Client: The target is an XRE family transcriptional regulator.

Target sequence: MKKIPLSKYLEEHGTQAALAAALGVNQSAISQMVRAGRSIEITLYDDGSIEANEIRPIPARPKRTAA

Starting nanobody sequence: EVQLLESGGGLVQPGGSLRLSCAASGFTLSSIFMSWVRQAPGKGPEWVSGINSGSGNTYYADSVKGRFTISRDNSKNTLYLQMNSLRAEDTAVYYCARGVDLPRLLEPKYRGQGTLVTVSS

Structure prediction before any mutation:
Amino acid sequence: MKKIPLSKYLEEHGTQAALAAALGVNQSAISQMVRAGRSIEITLYDDGSIEANEIRPIPARPKRTAA
Amino acid sequence: EVQLLESGGGLVQPGGSLRLSCAASGFTLSSIFMSWVRQAPGKGPEWVSGINSGSGNTYYADSVKGRFTISRDNSKNTLYLQMNSLRAEDTAVYYCARGVDLPRLLEPKYRGQGTLVTVSS
């Protein structure tokens, strides 16, 4: 299993069209992720399957959690 | 042991048709996204077409849309690429591959040996 950023996938591993096809999304969705600078991580499994997840930092505690 | 065996390549005139086959063993073809990828002489690999696991939705690179059709026969565990209206620029070795990761085309466990398609008058 290998995890790489979306930008690295598109530079070295495949095209937006191929990635969109493998993920079952429109190619425009991939283009939007790139333009928006979203933190997308591509997981390349050993069997050849692929997965994408958005990496978001754990938010700071809400300052009004108790109030 | 995973194996992919491509066949059906050959010499064909421009405007002609060929059907490529890819027999899979060691895994169930419908369980993973499968692709056809081609490599022309002196060029890097190019993803051509893919078919989704389970659903069987089909996908094509713009360069082949409307001319090529990917399909699979789950009872034979075999993937197909019907190529119509062939052009000289379609000349390449065609590989059947698991997934969409082009660097893995260099690893035999993800792809077959390839089948040569030559389009020439």

Consultant: The structures and the direction of every change in binding are computed predictions, with no measurement to confirm them.

Client: The first step is I32S/D101M in the binder. What do those residues touch, and what happens?

Consultant: I32 rests against target D47, G48 and S49, while D101 hydrogen-bonds to target H13 and touches L44. The pair is expected to hurt. The variant cannot be placed reliably on the target, so its contacts are unknown, and either substitution could be responsible. The starting design remains the template, meaning the best design so far, on which each step builds.

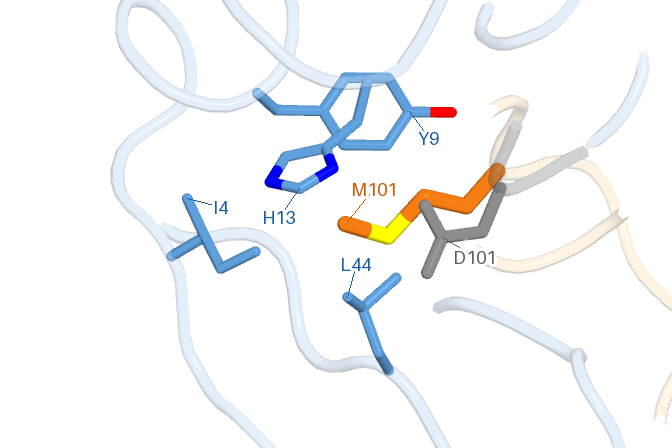
D101M near target Y9, H13 and L44, with the old side chain gray, the new one orange and target residues blue. Throughout, dashed lines are the polar contacts of just the one model drawn; only those that persist from model to model count as bonds in the text.

Client: What about I32R/G99Q/L102F?

Consultant: Besides I32 on the target's D47 to S49 stretch, this changes G99, which grazes target G48, and L102, which lies against target H13 and G14 and shares a backbone hydrogen bond with H13. The predicted effect is strongly negative. No dependable binding geometry emerges. All three side chains grow, so crowding is possible, but I cannot single one out.

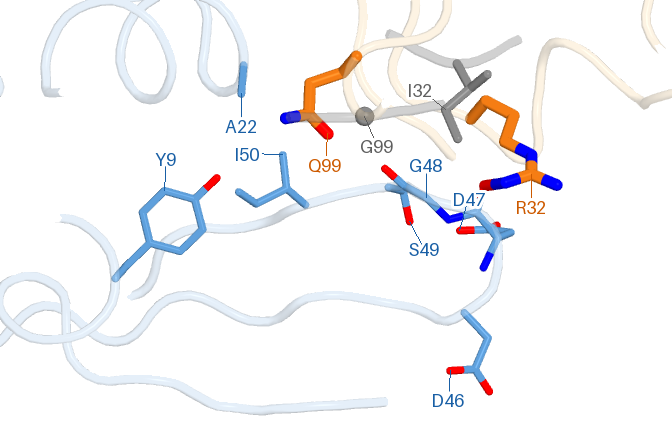
I32R and G99Q, with target D46, D47, G48 and S49.

Client: And D101L by itself?

Consultant: This replaces the aspartate that bonds to target H13 and touches L44. The variant is expected to be a much weaker binder. Its placement is uncertain, but leucine is roughly aspartate's shape without the polar end, so losing the hydrogen bond or the charge is a reasonable explanation.

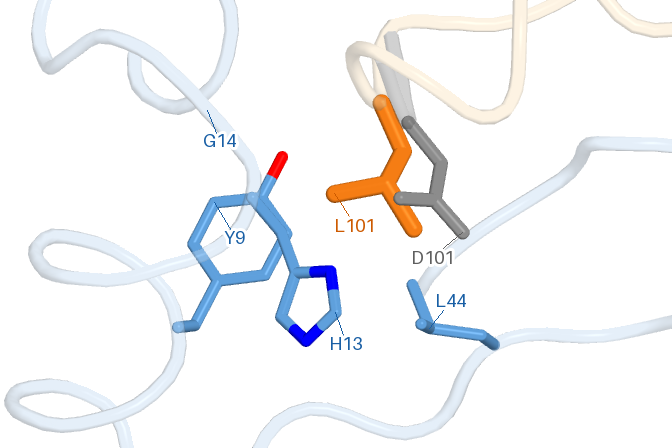
D101L among target Y9, H13, G14 and L44.

Client: How does F33Y/P103Q/R104Y fare?

Consultant: In the template, F33 covers target A21 and A22, P103 leans on target H13, and R104 touches target L44 and hydrogen-bonds to the backbone of L44 and Y45. The combination is expected to hurt. There is no trustworthy model of its interface. Tyrosine would probably struggle to reproduce arginine's bonds, though the other substitutions may matter too.

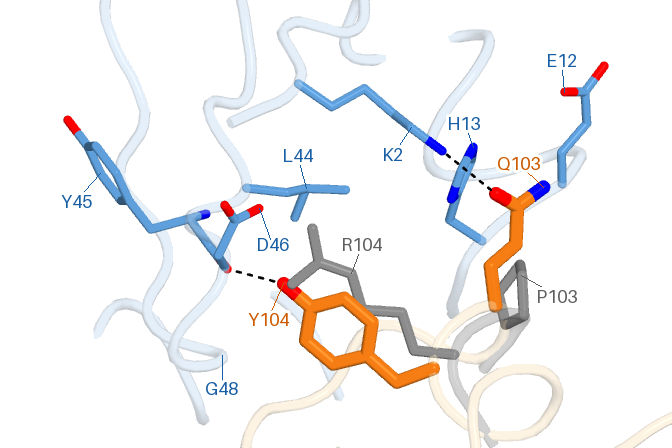
R104Y and P103Q, with target E12, H13, L44 and Y45.

Client: What does D101P/L102R do?

Consultant: These CDR3 neighbors both hydrogen-bond to target H13, with L102 doing so through its backbone. The result is expected to be a weaker binder. Its contacts cannot be read with confidence. Proline removes the carboxylate and restricts the backbone, which might disturb both residues' hold on H13, but its effect is not separated from the arginine's.

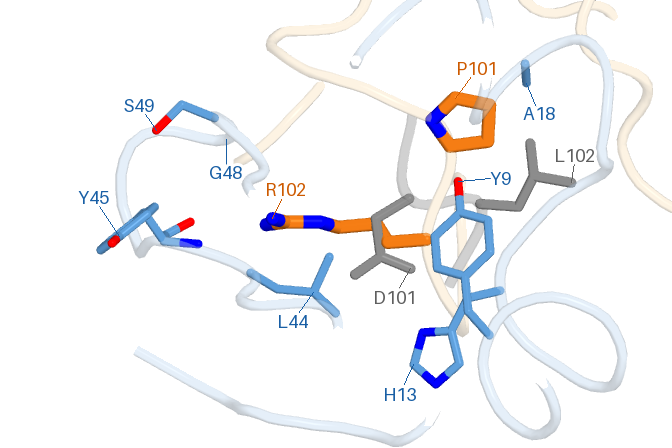
L102R and D101P, with the variant overlaid on the earlier design's pose near target Y9, H13 and L44.

Client: Next is N52S/P108N/K109G. Where do those sit?

Consultant: N52 is in the binder's CDR2, P108 and K109 are in CDR3, and none keeps a consistent contact with the target. The predicted effect is positive, and this becomes the template. The new residues make no lasting contact either, while binder R104 loses its bond to the target L44 backbone and binder Y110 leaves target G48. The contacts do not explain the gain.

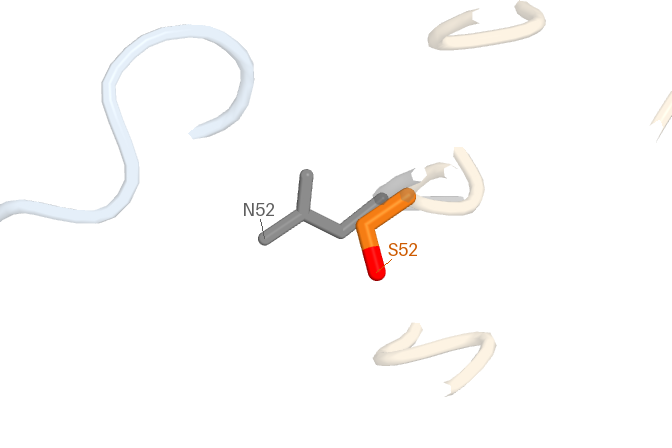
N52S, with no target residue near enough to be drawn.

Client: From that template, what about F33T/P103K?

Consultant: F33, in CDR1, lies on the target's helical A21 and A22, and P103 now touches target E12 and H13. This pair is expected to help, and both substitutions are carried forward.

T33 still touches both alanines and adds a hydrogen bond to the A21 backbone. K103 keeps proline's contacts and forms a salt bridge with E12. Binder Y59 also gains contact with target A20 and a bond to the V25 backbone, although some contacts go, including the backbone bond from binder V100 to target Y9. A smaller residue at 33 may let the helix settle closer, while lysine complements an acidic neighbor. The step does not show which matters more.

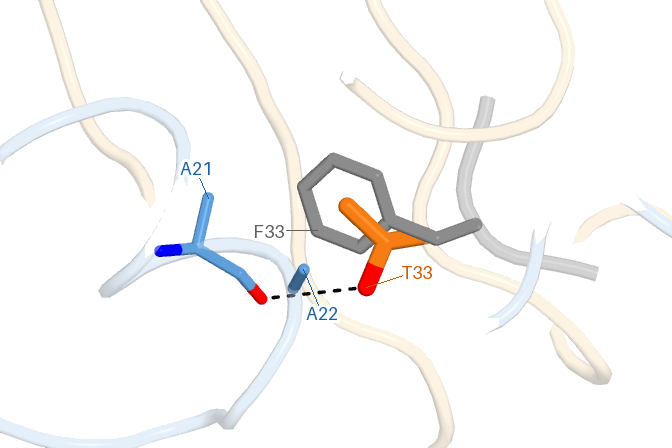
F33T beside target A21 and A22.

Client: What happens with I32K?

Consultant: I32 still lies across target D47, G48 and S49. This substitution is expected to hurt badly. Lysine only brushes D47, despite their opposite charges. Binder T33 loses its bond to the target A21 backbone, and binder R98 its bond to the target D47 backbone. I infer that isoleucine's nonpolar bulk helps seat the surrounding residues.

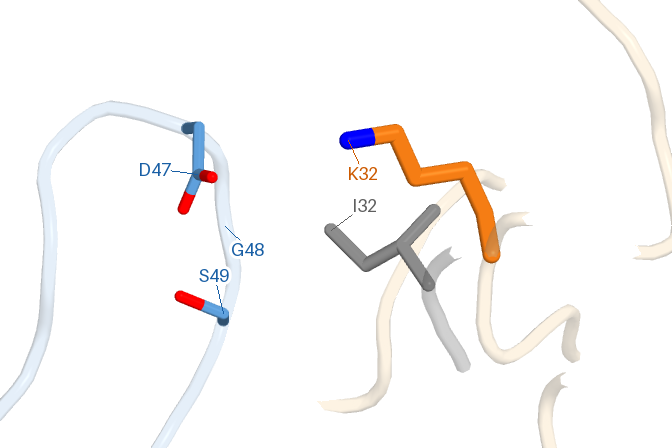
I32K beside target D47, G48 and S49.

Client: And V100A?

Consultant: V100, in CDR3, touches A18 and A22 on the target helix. The alanine variant is expected to be a stronger binder, and it becomes the template. A100 touches only A18. Binder R98 gains contact with target D47, and binder R104 gains contact with target L44 while giving up a salt bridge to D46. Trimming the side chain plausibly lets the rest of the loop fit more closely.

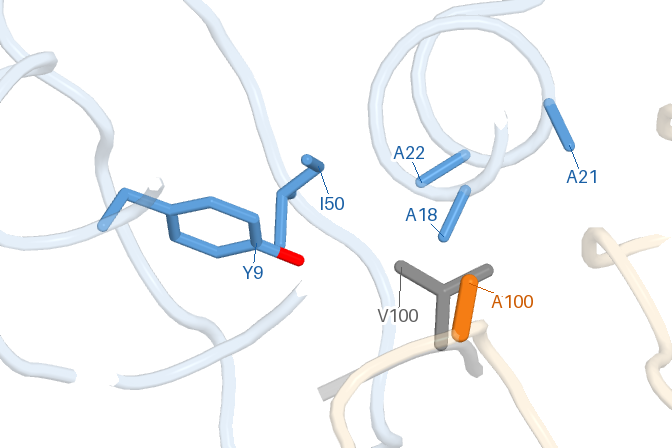
V100A, with target Y9, A18, A21 and A22.

Client: How does D101T compare with that template?

Consultant: D101 both touches target H13 and hydrogen-bonds to it. Here the predicted effect is strongly negative. Threonine rests against target Y9 and H13 but does not make the bond, even though it has a hydroxyl. A new backbone bond from binder A100 to target Y9 apparently cannot compensate. Together with D101L, this suggests that H13 favors a carboxylate partner.

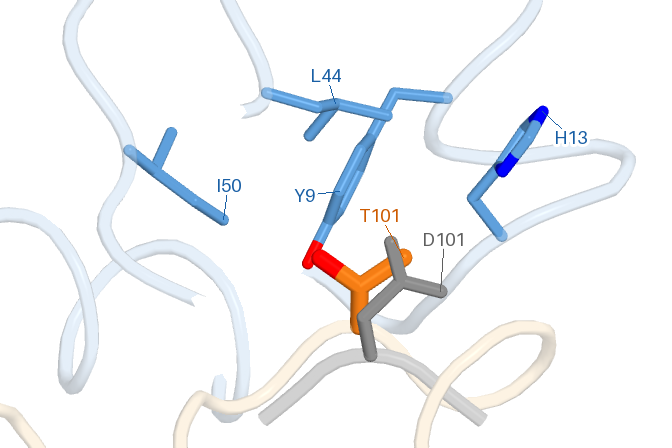
D101T near target Y9, H13 and L44.

Client: What about I32T/R98K/R104V?

Consultant: All three face the target's L44 to S49 segment. I32 covers D47 to S49, R98 touches D47 and bonds to its backbone, and R104 touches L44 and bonds to the Y45 backbone. This is expected to be a much weaker binder. T32 and K98 have no stable contact, and V104 keeps only L44. Lysine preserves the charge at 98, so arginine's reach and hydrogen-bonding geometry may be what counts, although the three effects are mixed.

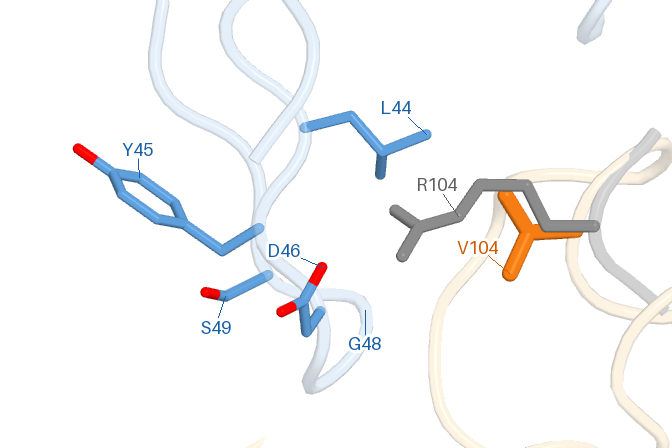
R104V, with target L44, Y45 and D46.

Client: What does I32P do?

Consultant: It replaces the same isoleucine over target D47, G48 and S49, and it is expected to hurt. Proline does not stay in contact, and binder R98 loses both its packing and its hydrogen bond at target D47. Being nonpolar seems insufficient here, and isoleucine's shape or backbone freedom probably matters too.

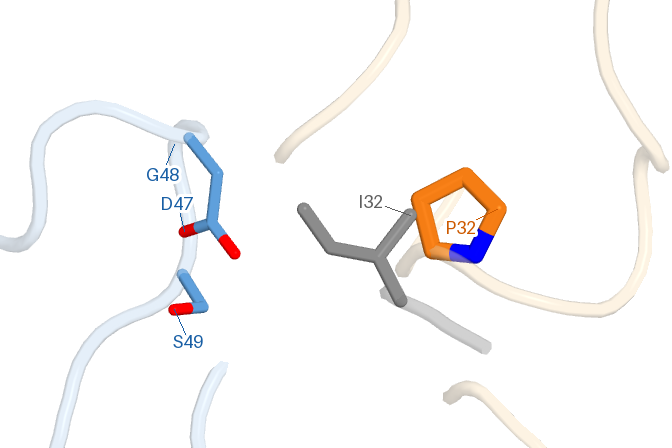
I32P next to target D47, G48 and S49.

Client: And T33F/A100V/E107S?

Consultant: T33 touches target A21 and A22 and bonds to the A21 backbone, A100 touches target A18, and E107 has no regular partner on the target. The predicted effect is negative. F33 keeps the packing without the bond, V100 reaches target A22 again, and binder Y59 loses its hold on target A20 and V25. Positions 33 and 100 are back to their starting residues, which supports the idea that small side chains suit this helix, though E107S could contribute.

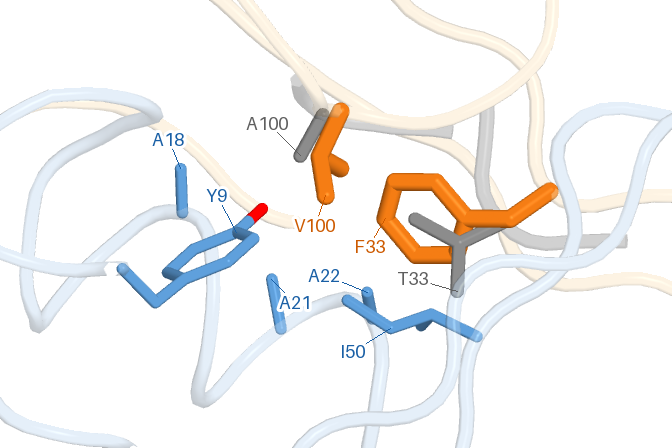
A100V and T33F, with target A18, A21 and A22.

Client: How about S52E/Y59N/R104G?

Consultant: S52 only skims target A21 and G24. Y59, also in CDR2, spreads over target A20, A21 and V25 and bonds to the V25 backbone, while R104 holds target L44 and Y45. The set is expected to hurt considerably. E52 and N59 each touch just A21, and G104 is disengaged. Other CDR3 residues pick up contacts, but these probably cannot replace two long side chains that bond to the target's backbone. The individual costs are unknown.

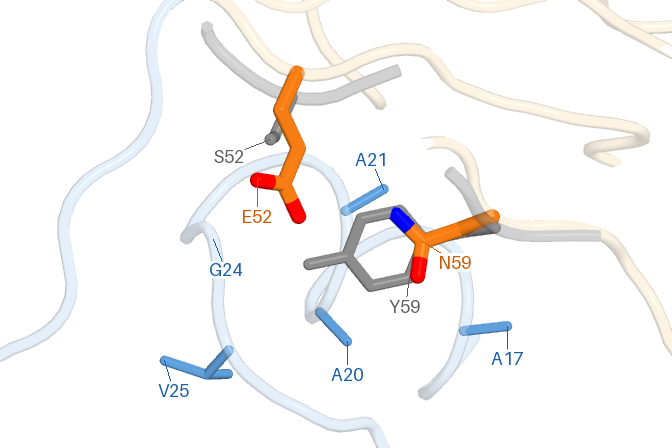
Y59N and S52E, with target A20, A21, G24 and V25.

Client: What is the prediction for T33F/R98D/K103T?

Consultant: T33 and R98 bond to the target backbone at A21 and D47 respectively, and K103 pairs with target E12 and touches H13. The variant is expected to be a far weaker binder. F33 sits on target A21 and A22 without the bond, D98 hardly reaches target D47 and G48, and T103 trades the salt bridge for a hydrogen bond to H13. Binder I32 also slips off target G48 and S49. An aspartate near the target's acidic D46 and D47 may be repelled, adding to the other losses.

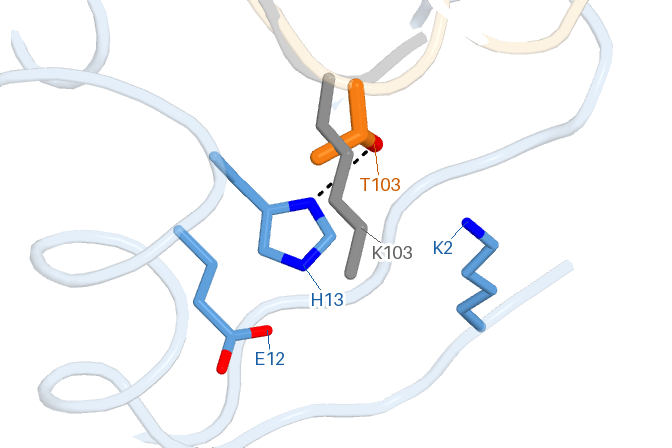
K103T near target K2, E12 and H13.

Client: And G99R alone?

Consultant: G99 makes only glancing contact with target G48. The predicted effect is large and negative. R99 does bond to the target D46 backbone, and binder R104 gains a salt bridge with D46. However, binder I32 loses target D47 and S49, and binder R98 no longer rests on D47. The added bulk seems to displace its neighbors, so new polar contacts need not mean a better interface.

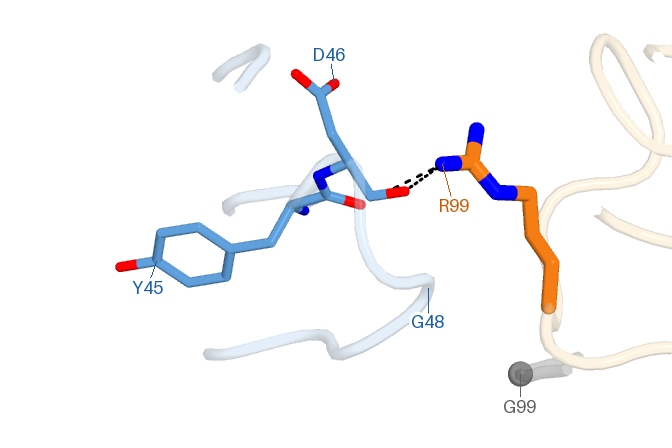
G99R, with target Y45, D46 and G48.

Client: What about G50F/Y59I/E107H?

Consultant: G50, in CDR2, is just within reach of target A21, Y59 covers target A20, A21 and V25, and E107 has no persistent contact. These substitutions are expected to hurt greatly, so the template stays. The complex is too uncertain to assign new contacts. Phenylalanine might crowd the helix, and isoleucine lacks tyrosine's hydroxyl for bonding to V25, but both ideas are conjecture.

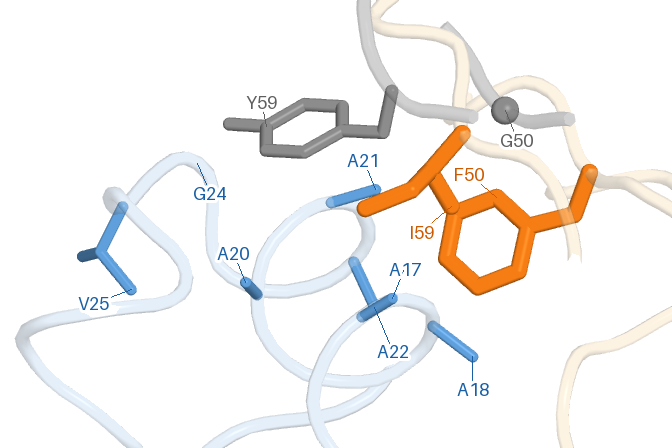
Y59I and G50F, with target A17, A20, A21 and V25.

Client: Which design comes out best overall?

Consultant: The one carrying F33T/N52S/V100A/P103K/P108N/K109G. It is expected to be a much stronger binder than the starting nanobody, and its interface is predicted with confidence.

Final sequence: EVQLLESGGGLVQPGGSLRLSCAASGFTLSSITMSWVRQAPGKGPEWVSGISSGSGNTYYADSVKGRFTISRDNSKNTLYLQMNSLRAEDTAVYYCARGADLKRLLENGYRGQGTLVTVSS

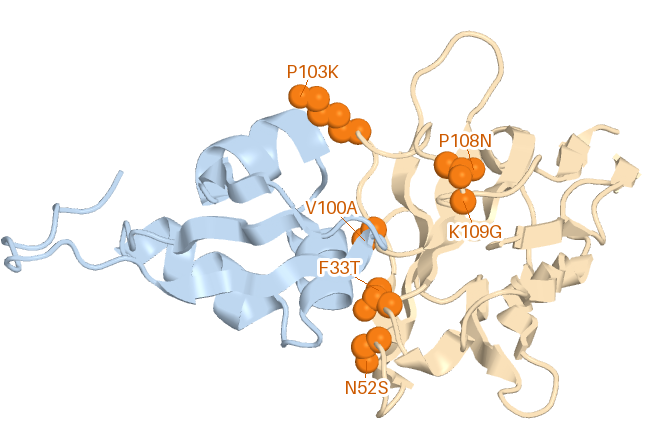
The whole final complex, with the target pale blue, the binder pale orange and side chains that differ from the start as orange spheres.

Client: So what does this target want from a binder?

Consultant: The predictions favor engaging three patches. At target E12 and H13, they favor aspartate at binder position 101, supported by the backbone bond from L102 and a positive K103, although that lysine's benefit is seen only alongside T33.

Along target A17 to V25, they favor small binder residues, alanine at 100 and a hydrogen-bonding threonine at 33. Aromatics complete this patch, with binder W47 on target A17 and A18, and binder Y59 reaching the target V25 backbone.

At target L44 to S49, they favor a branched, nonpolar isoleucine at binder position 32 and arginines at 98 and 104 that bond to the target backbone, with binder Y110 against target G48. Binder S52, N108 and G109 are favored as a group, for no reason the contacts reveal.

The predictions argue most directly against replacing the binder's D101 or I32, or putting a bulky residue at 99. Combined substitutions also caution against giving up its R98, R104 or Y59.